# Exploring a minibinder interface with YdfH

The target is the putative HTH-type transcriptional regulator YdfH from Moorella, possibly just one domain of it.

Target sequence: METLRGLDVIQPVMGQKVYEQIKEAIINNTIKPGTMIQERILAEKLGVSRTPVREALRRLNSEGLIELIPGKGATVTKITIEDIREIMQVREPLECLAVKLAAERIQPQDIKYLEEMIANWDKEINCTDPAQINFQSLSTKDIAFHEYIVEIAGNKRLASILNMLRDQIRRITFLTQDNKNRIETSFPQHLKILEALKQRDPAAAEENMRQHMQSIKEYYYDWFGFKEANL

Starting binder, 88 residues: GDDDDDEEDDAEYEAKTQKLLNEFREELAKVRRRGSDDEAEEIEEVAEKYAEKNEELLEEFPGVSEEVASALAIAVGIAIIIAEDEAQ

Computed backbone of the complex, before any changes:
């Protein structure tokens, strides 16, 4: 009993790394929705005890990324059209509130930072061979743009509520930003939002964000409809 | 010591590991977007490539413990397991 506790210090570090790597694999869709993760097999193949794997799976379950299967392991949760509808129903008004507040609070250094984000995005789209576009990087930048606006908004409750949806928003973003045409559609929408923020115009910022959120929702419905029709 | 401080070596190892991990994730994402009939085999090939890079990095930093050094190895292992399951 006590001898194993010296190893327990090493096990928590390993458990955190197992958790992080499974989570990122789910978020970036390396592990497909619906995939079975067997606790015993994962522990065996990674050369670790089952304890850190079990703890990682419990954390992932509490975060809604997997569903535990008693005695067996877990399945990665699926993203349904209903999930998208519910997420967007909550996300849209909160992102609109965030950008409204950000328009009242934005500082010159915030404007410069957002301009840099957009310039780097533009450079990637226009200077990269379409076959070499790094859609993971573009998705990361898209997410970062919205999250920085929430940060400028400075409403901790707003940030906390959006953070509860963060993992599912990231999963959907990484899954669906898979072609240049979608990026070219969304880029001018981000520019319109930044322009309203630079003018410190809360009403224009809100309307531009609302239009952007509607565009995203329509794209997600089309994307999921197209995928199901071609299975 | 001079430039052989364990903290500096750990930080350099972690930076190089994070760079390799980011590259690994992007290569896997490209395989998933292609969605070829050989997807599982392609995932395994990418995973083997980065397993080798991880071994080379560990040889460069022999003072780093395997428990601390595991992030890329775990990510690679997960990808291999998933590819085997998907190959059925």
């Amino acid at each position: 009993m006590e001898t194993l506790r010296g190893l327990d210090v090493i096990q928590p570090v390993m458990g955190q790394k197992v958790y992080e790597q499974i989570k990122e694999a789910i978020i970036n869709n390396t592990i497909k929705p619906g995939t079975m993760i067997q606790e015993r097999i994962l522990a065996e193949k990674l050369g670790v005890s089952r304890t850190p794997v079990r703890e990682a799976l419990r954390r992932l379950n509490s975060e809604g990324l997997i569903e535990l299967i008693p005695g067996k392991g877990a399945t990665v949760t699926k993203i349904t059209i209903e999930d998208i509808r519910e997420i967007m129903q909550v996300r849209e008004p909160l992102e609109c509130l965030a950008v409204k507040l950000a328009a009242e609070r934005i500082q010159p250094q915030d404007i410069k930072y957002l301009e840099e984000m957009i310039a780097n995005w533009d450079k990637e789209i226009n200077c990269t061979d379409p076959a070499q576009i790094n859609f993971q990087s573009l998705s990361t930048k898209d997410i970062a743009f919205h999250e920085y606006i929430v940060e400028i908004a400075g409403n901790k409750r707003l940030a906390s509520i959006l953070n509860m949806l963060r993992d599912q928003i990231r999963r959907i973003t990484f899954l669906t930003q898979d072609n240049k045409n979608r990026i070219e559609t969304s880029f001018p929408q981000h520019l319109k939002i930044l322009e309203a923020l630079k003018q410190r115009d809360p009403a224009a910022a809100e309307e531009n964000m609302r239009q952007h959120m509607q565009s995203i929702k329509e794209y997600y419905y089309d994307w999921f409809g197209f995928k199901e029709a071609n299975l | 010591g001079d430039d052989d401080d364990d903290e500096e070596d750990d930080a350099e190892y972690e930076a190089k590991t994070q760079k390799l991990l980011n590259e690994f994730r992007e290569e896997l994402a490209k395989v998933r977007r292609r969605g070829s009939d050989d997807e599982a085999e392609e995932i395994e090939e990418v995973a083997e490539k980065y397993a080798e890079k991880n071994e080379e990095l560990l040889e460069e930093f022999p003072g780093v413990s395997e428990e601390v050094a595991s992030a890329l190895a775990i990510a690679v292992g997960i990808a291999i397991i998933i590819a085997e399951d998907e190959a059925q």

The binder's third helix lies against a largely helical surface that includes target V18, Q21, I22, L42 and L46. Its first helix reaches the target loops around T30 and F135, while E39 on its second helix forms a salt bridge with target K32.

All structures and binding outcomes here are computer predictions, not measurements. Each candidate is built from the best design so far, the incumbent, and compared with it.

## 1. R33I

Binder R33, on the first helix, rests against target F135 and D178. Is R33I positive, negative or null for affinity?

Prediction: Strongly positive, most likely. I33 keeps both neighbours, and a compact hydrocarbon probably suits the phenylalanine ring better than a flexible, charged arginine. Binder E26 also gains a hydrogen bond to target N134, and binder R32 to the backbone of target N29. This candidate becomes the incumbent.

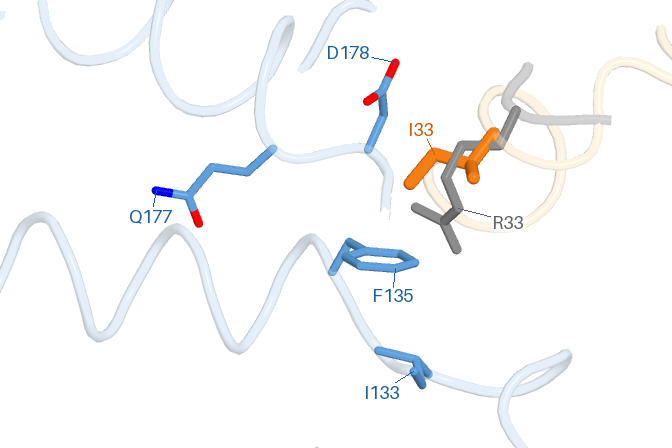
R33I near target F135 and D178, with the old side chain gray, the new one orange and target residues blue. The close-ups each come from a single predicted structure, whose polar contacts are dashed; some don't hold up in repeat predictions, and the text doesn't count them.

## 2. V68K

Binder V68, on the third helix, only grazes target K17. Is V68K worth pursuing for binding?

Prediction: Not for binding, which is about unchanged. The lysine finds no lasting partner, suggesting a peripheral position. The incumbent stays.

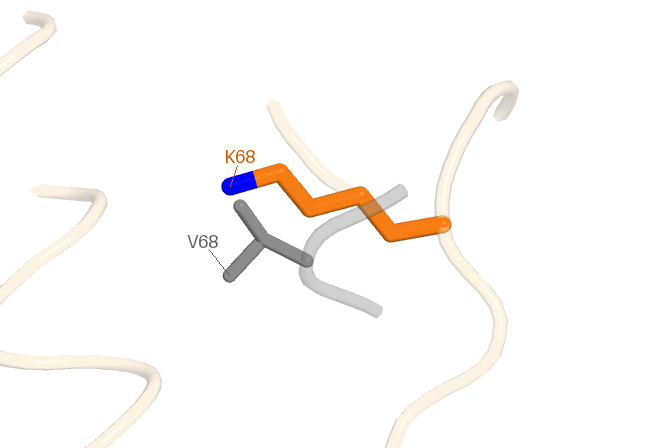
V68K, with the old binder laid onto the new pose and no target residue close enough to draw.

## 3. K30E and R32I

On the first helix, binder K30 brushes target Q132 and I133. Binder R32 hydrogen-bonds to the backbone of target N29 and T30 and lies against the similarly charged target K32. What happens if K30E and R32I are introduced together?

Prediction: Binding probably weakens sharply, and the candidate is dropped. No reliable bound arrangement emerges. Isoleucine cannot make arginine's side-chain hydrogen bonds, a plausible cause, though K30E may contribute.

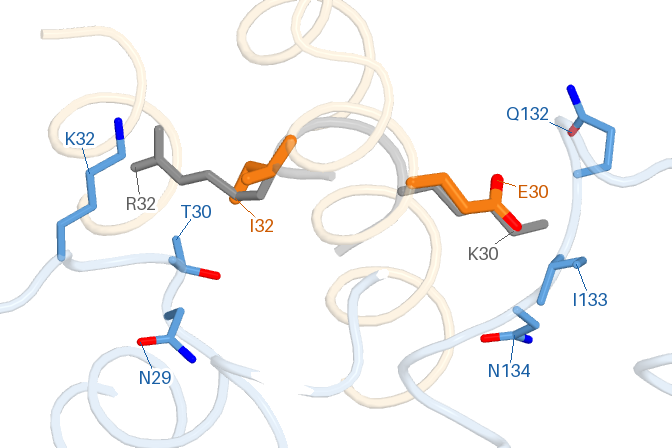
K30E and R32I laid onto the earlier design's pose, near target N29, T30, K32, Q132 and I133.

## 4. R25Y

Binder R25, on the first helix, hydrogen-bonds to target Q21 and leans on target E24. Is binding gained or reduced with R25Y?

Prediction: Gained. Tyrosine preserves both interactions and also reaches target N28. Its ring probably offers a broader packing surface while its hydroxyl retains hydrogen-bonding ability. This is the new incumbent.

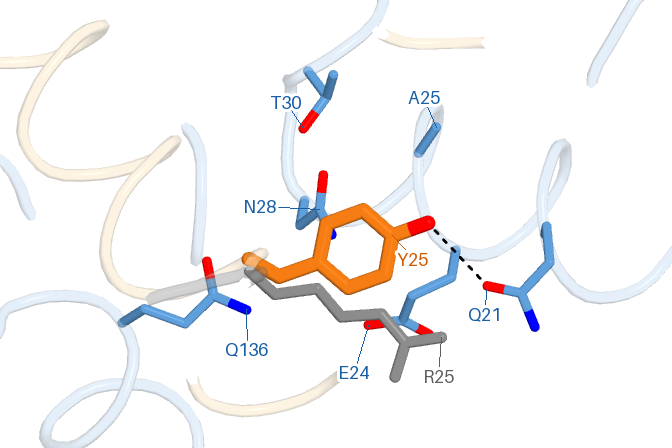
R25Y beside target Q21, E24 and N28.

## 5. R32E

Binder R32 still bonds to the backbone of target N29 and T30, close to positively charged target K32. Would a colleague be right that R32E binds more poorly than the incumbent?

Prediction: Yes, far more poorly, so arginine stays. The model finds no dependable placement for this candidate. Glutamate might seem a natural partner for lysine, but like isoleucine it cannot donate side-chain hydrogen bonds to backbone carbonyls. Those bonds appear to matter more than charge matching.

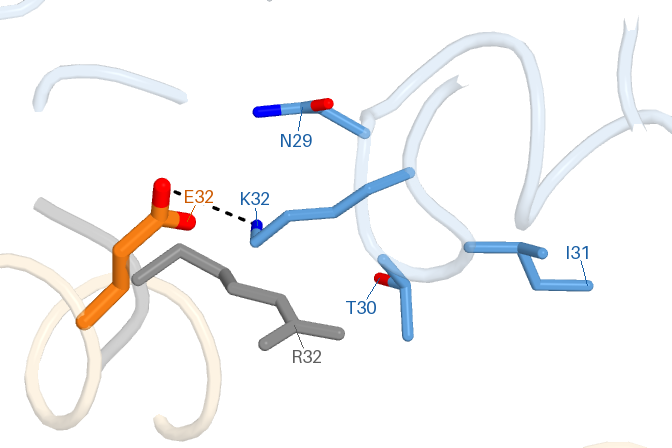
R32E near target N29, T30, I31 and K32.

## 6. E26L and E67F

Binder E26, on the first helix, hydrogen-bonds to target N134 and touches Q136. Binder E67, on the third, meets target V13. Do E26L and E67F together rate as positive, negative or null?

Prediction: Negative, most likely, so neither is kept. L26 retains only the Q136 contact, while F67 settles against target R5 and I10. Losing the N134 bond may outweigh the new packing, but the substitutions cannot be judged separately.

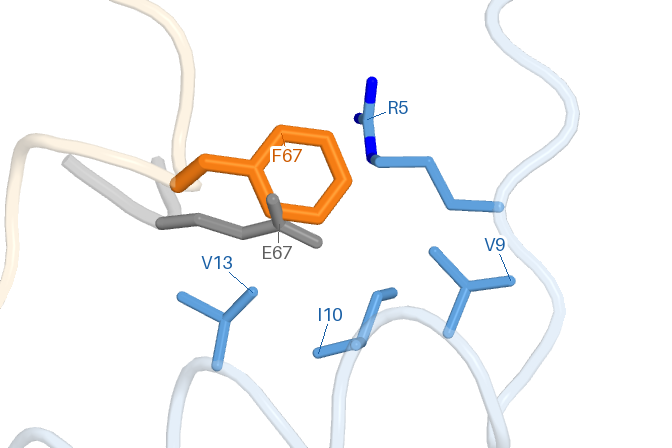
E67F among target R5, V9, I10 and V13.

## 7. E86T

Binder E86, near the end of the third helix, makes only glancing contact with target K32. Is E86T worth pursuing?

Prediction: No, it binds much worse and is discarded. T86 has no stable target contact. The salt bridge from binder E39 to target K32 disappears, as do binder R32's bond to N29 and binder L28's contact with T30. E86 may help organize this region through its negative charge, an effect its slight direct contact would hide.

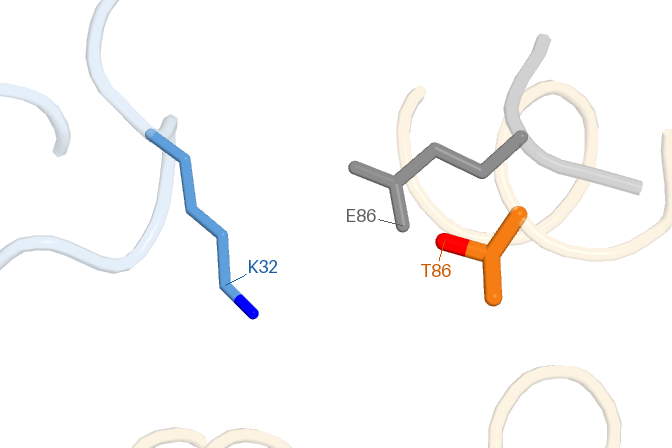
E86T near target K32.

## 8. I81V and D85Q

On the third helix, binder I81 nestles against target I41, L42 and K45, while binder D85 has no consistent partner. Suppose I81V and D85Q are introduced: what happens to binding?

Prediction: It likely improves. The smaller V81 keeps the same neighbours, Q85 hydrogen-bonds to the backbone of target M36, and binder I80 now touches target K45. Glutamine's longer reach or valine's fit could be responsible. Both pass into the new incumbent.

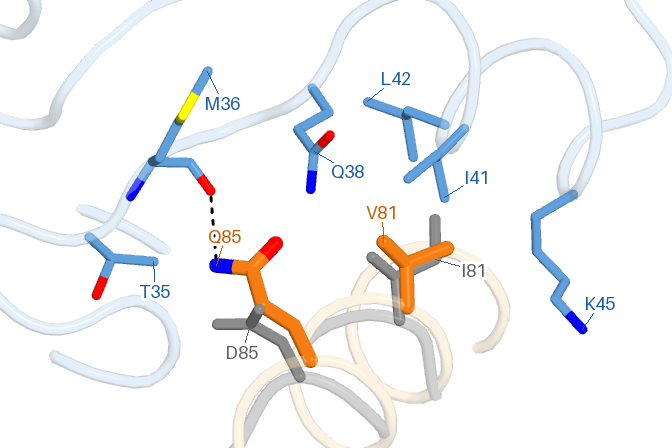
I81V and D85Q beside target M36, I41, L42 and K45.

## 9. A71T

Binder A71, on the third helix, just reaches target Q21. Is binding gained or reduced with A71T?

Prediction: Neither, and the incumbent stands. T71 hydrogen-bonds to target K17, and contacts appear elsewhere with target M1, R5 and L7. The new bond may merely replace one to water.

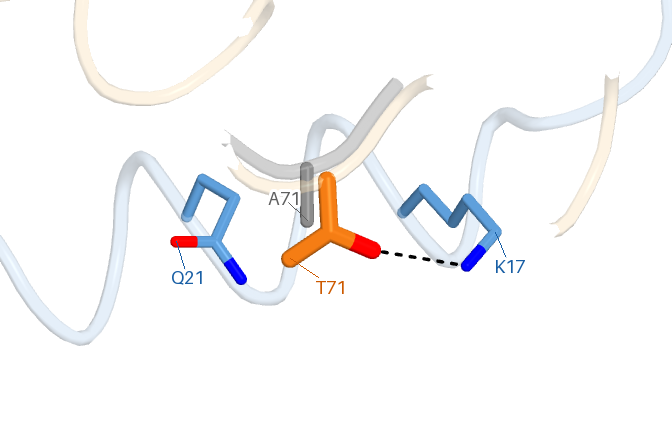
A71T near target K17 and Q21.

## 10. L28K

Binder L28, on the first helix, sits against target T30. If a colleague expects L28K to bind more strongly than the incumbent, should you agree?

Prediction: No, it binds far more weakly, so leucine stays. K28 still touches T30, but binder Y25, E26 and I74 lose contact with target N28, Q136 and L46, respectively. New contacts with target L7 and V9 do not compensate. A charge in this packed spot probably unsettles the wider interface.

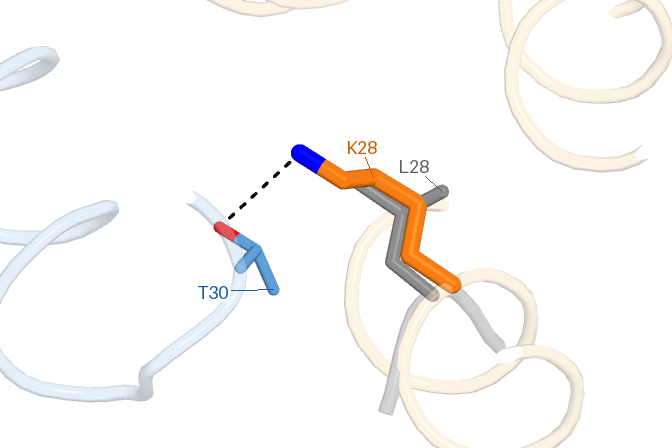
L28K beside target T30.

## 11. I74L and Q85I

Binder I74, on the third helix, fits against target K17, V18, Q21 and L46, and binder Q85 bonds to the M36 backbone. Are I74L and Q85I together positive, negative or null?

Prediction: Null, most likely, and neither is adopted. L74 keeps the same partners, while I85 only skims target T35 and M36. The backbone bond thus looks dispensable, unless leucine offsets its loss.

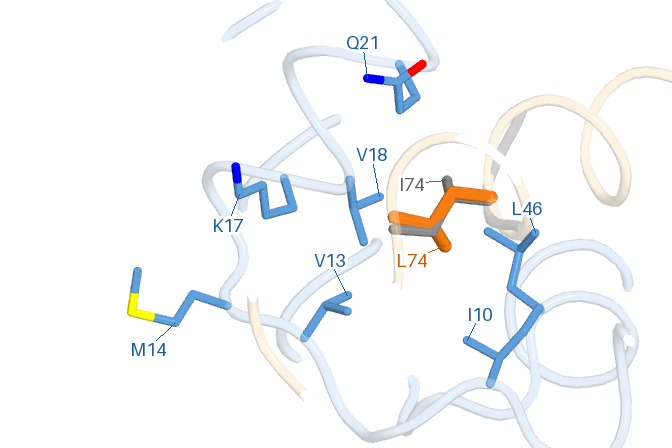
I74L among target K17, V18, Q21 and L46.

## 12. E67K

In the incumbent, binder E67 has no persistent target contact. Is E67K worth pursuing?

Prediction: Not for binding, which stays comparable. K67 also lacks a partner, probably leaving either charge in solvent. Contacts gained elsewhere with target M1 and R5 bring no evident benefit, and the incumbent remains.

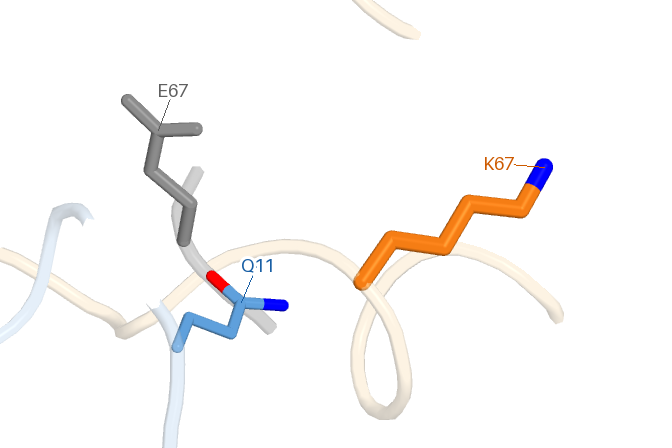
E67K near target Q11, with the old binder laid onto the new pose.

## 13. E66R

Neighbouring binder E66 likewise makes no regular contact with the target. What would E66R do to binding?

Prediction: Probably very little. Arginine engages nothing consistently either, suggesting that this end of the third helix tolerates charge changes. The substitution is not kept.

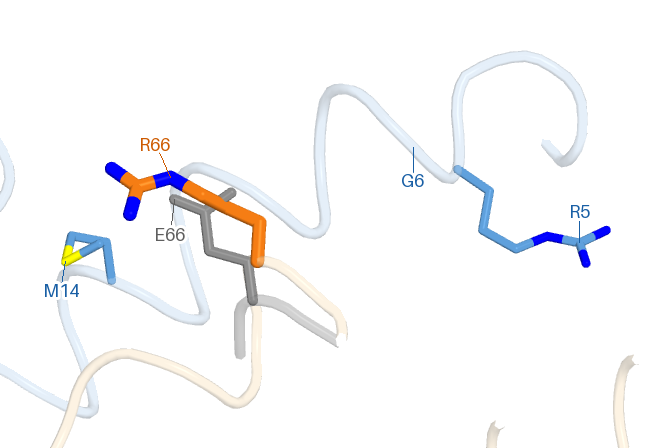
E66R near target R5, G6 and M14.

## 14. L28M

Binder L28 still rests on target T30. Is binding gained or reduced with L28M?

Prediction: Neither, so the incumbent holds. Methionine maintains the T30 contact. Set beside the lysine result, this suggests that nonpolar character matters more here than exact shape.

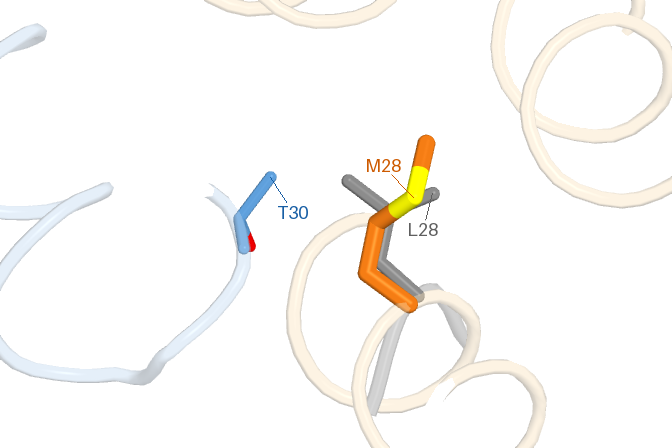
L28M beside target T30.

## 15. E26F and Q85D

Binder E26 hydrogen-bonds to target N134 and touches Q136, while binder Q85 bonds to the M36 backbone. Is a colleague right that E26F with Q85D binds more poorly than the incumbent?

Prediction: Yes, and both are set aside. F26 touches N134 without hydrogen bonding, and D85 merely brushes target Q38. Binder K30 gains a bond to target Q132, but binder L28 leaves T30. Both candidates that replace E26 fare worse, hinting at its importance, though each carries another substitution.

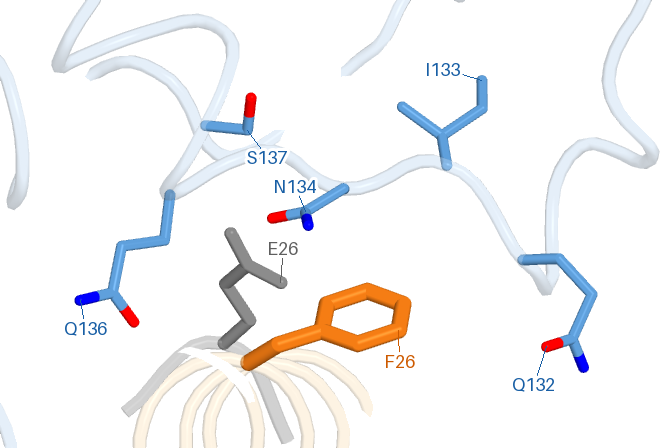
E26F near target Q132, I133, N134, Q136 and S137.

## What this target wants from a binder

The best design carries R25Y, R33I, I81V and D85Q. Its modelled interface is confident, and it is predicted to bind far better than the starting binder.

Final sequence: GDDDDDEEDDAEYEAKTQKLLNEFYEELAKVRIRGSDDEAEEIEEVAEKYAEKNEELLEEFPGVSEEVASALAIAVGIAIVIAEQEAQ

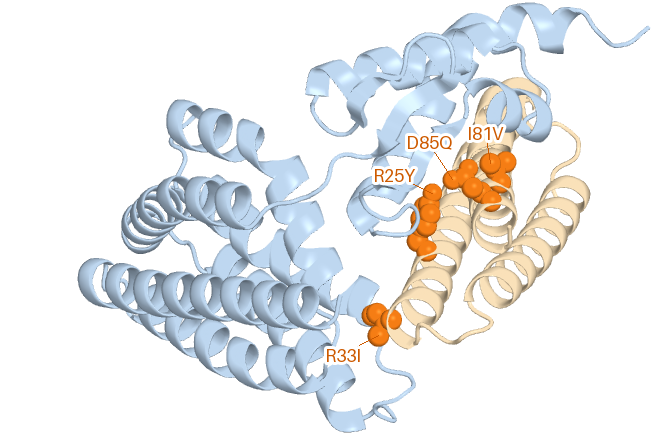
The final complex, with the target pale blue, the binder pale orange and side chains that differ from the start as orange spheres.

On the binder's first helix, the predictions favor isoleucine at 33 against target F135, tyrosine at 25 beside target Q21 and N28, and leucine or methionine at 28 against target T30. They favor keeping arginine at 32 for backbone hydrogen bonding and, less certainly, glutamate at 26 for target N134.

On the third helix, aliphatic side chains at binder 74, 78, 81 and 82 cover target V18, I22, I31, L42 and L46. Valine at 81 and glutamine at 85 are favored as a pair. Binder E86 is worth preserving, apparently because it supports the salt bridge between binder E39 and target K32.

The predictions argue against lysine at 28, glutamate at 32 and threonine at 86, and show no benefit from positive charges at 66 to 68. Added contacts near the target's N-terminus bring no predicted gain in these candidates, so the established interface deserves priority.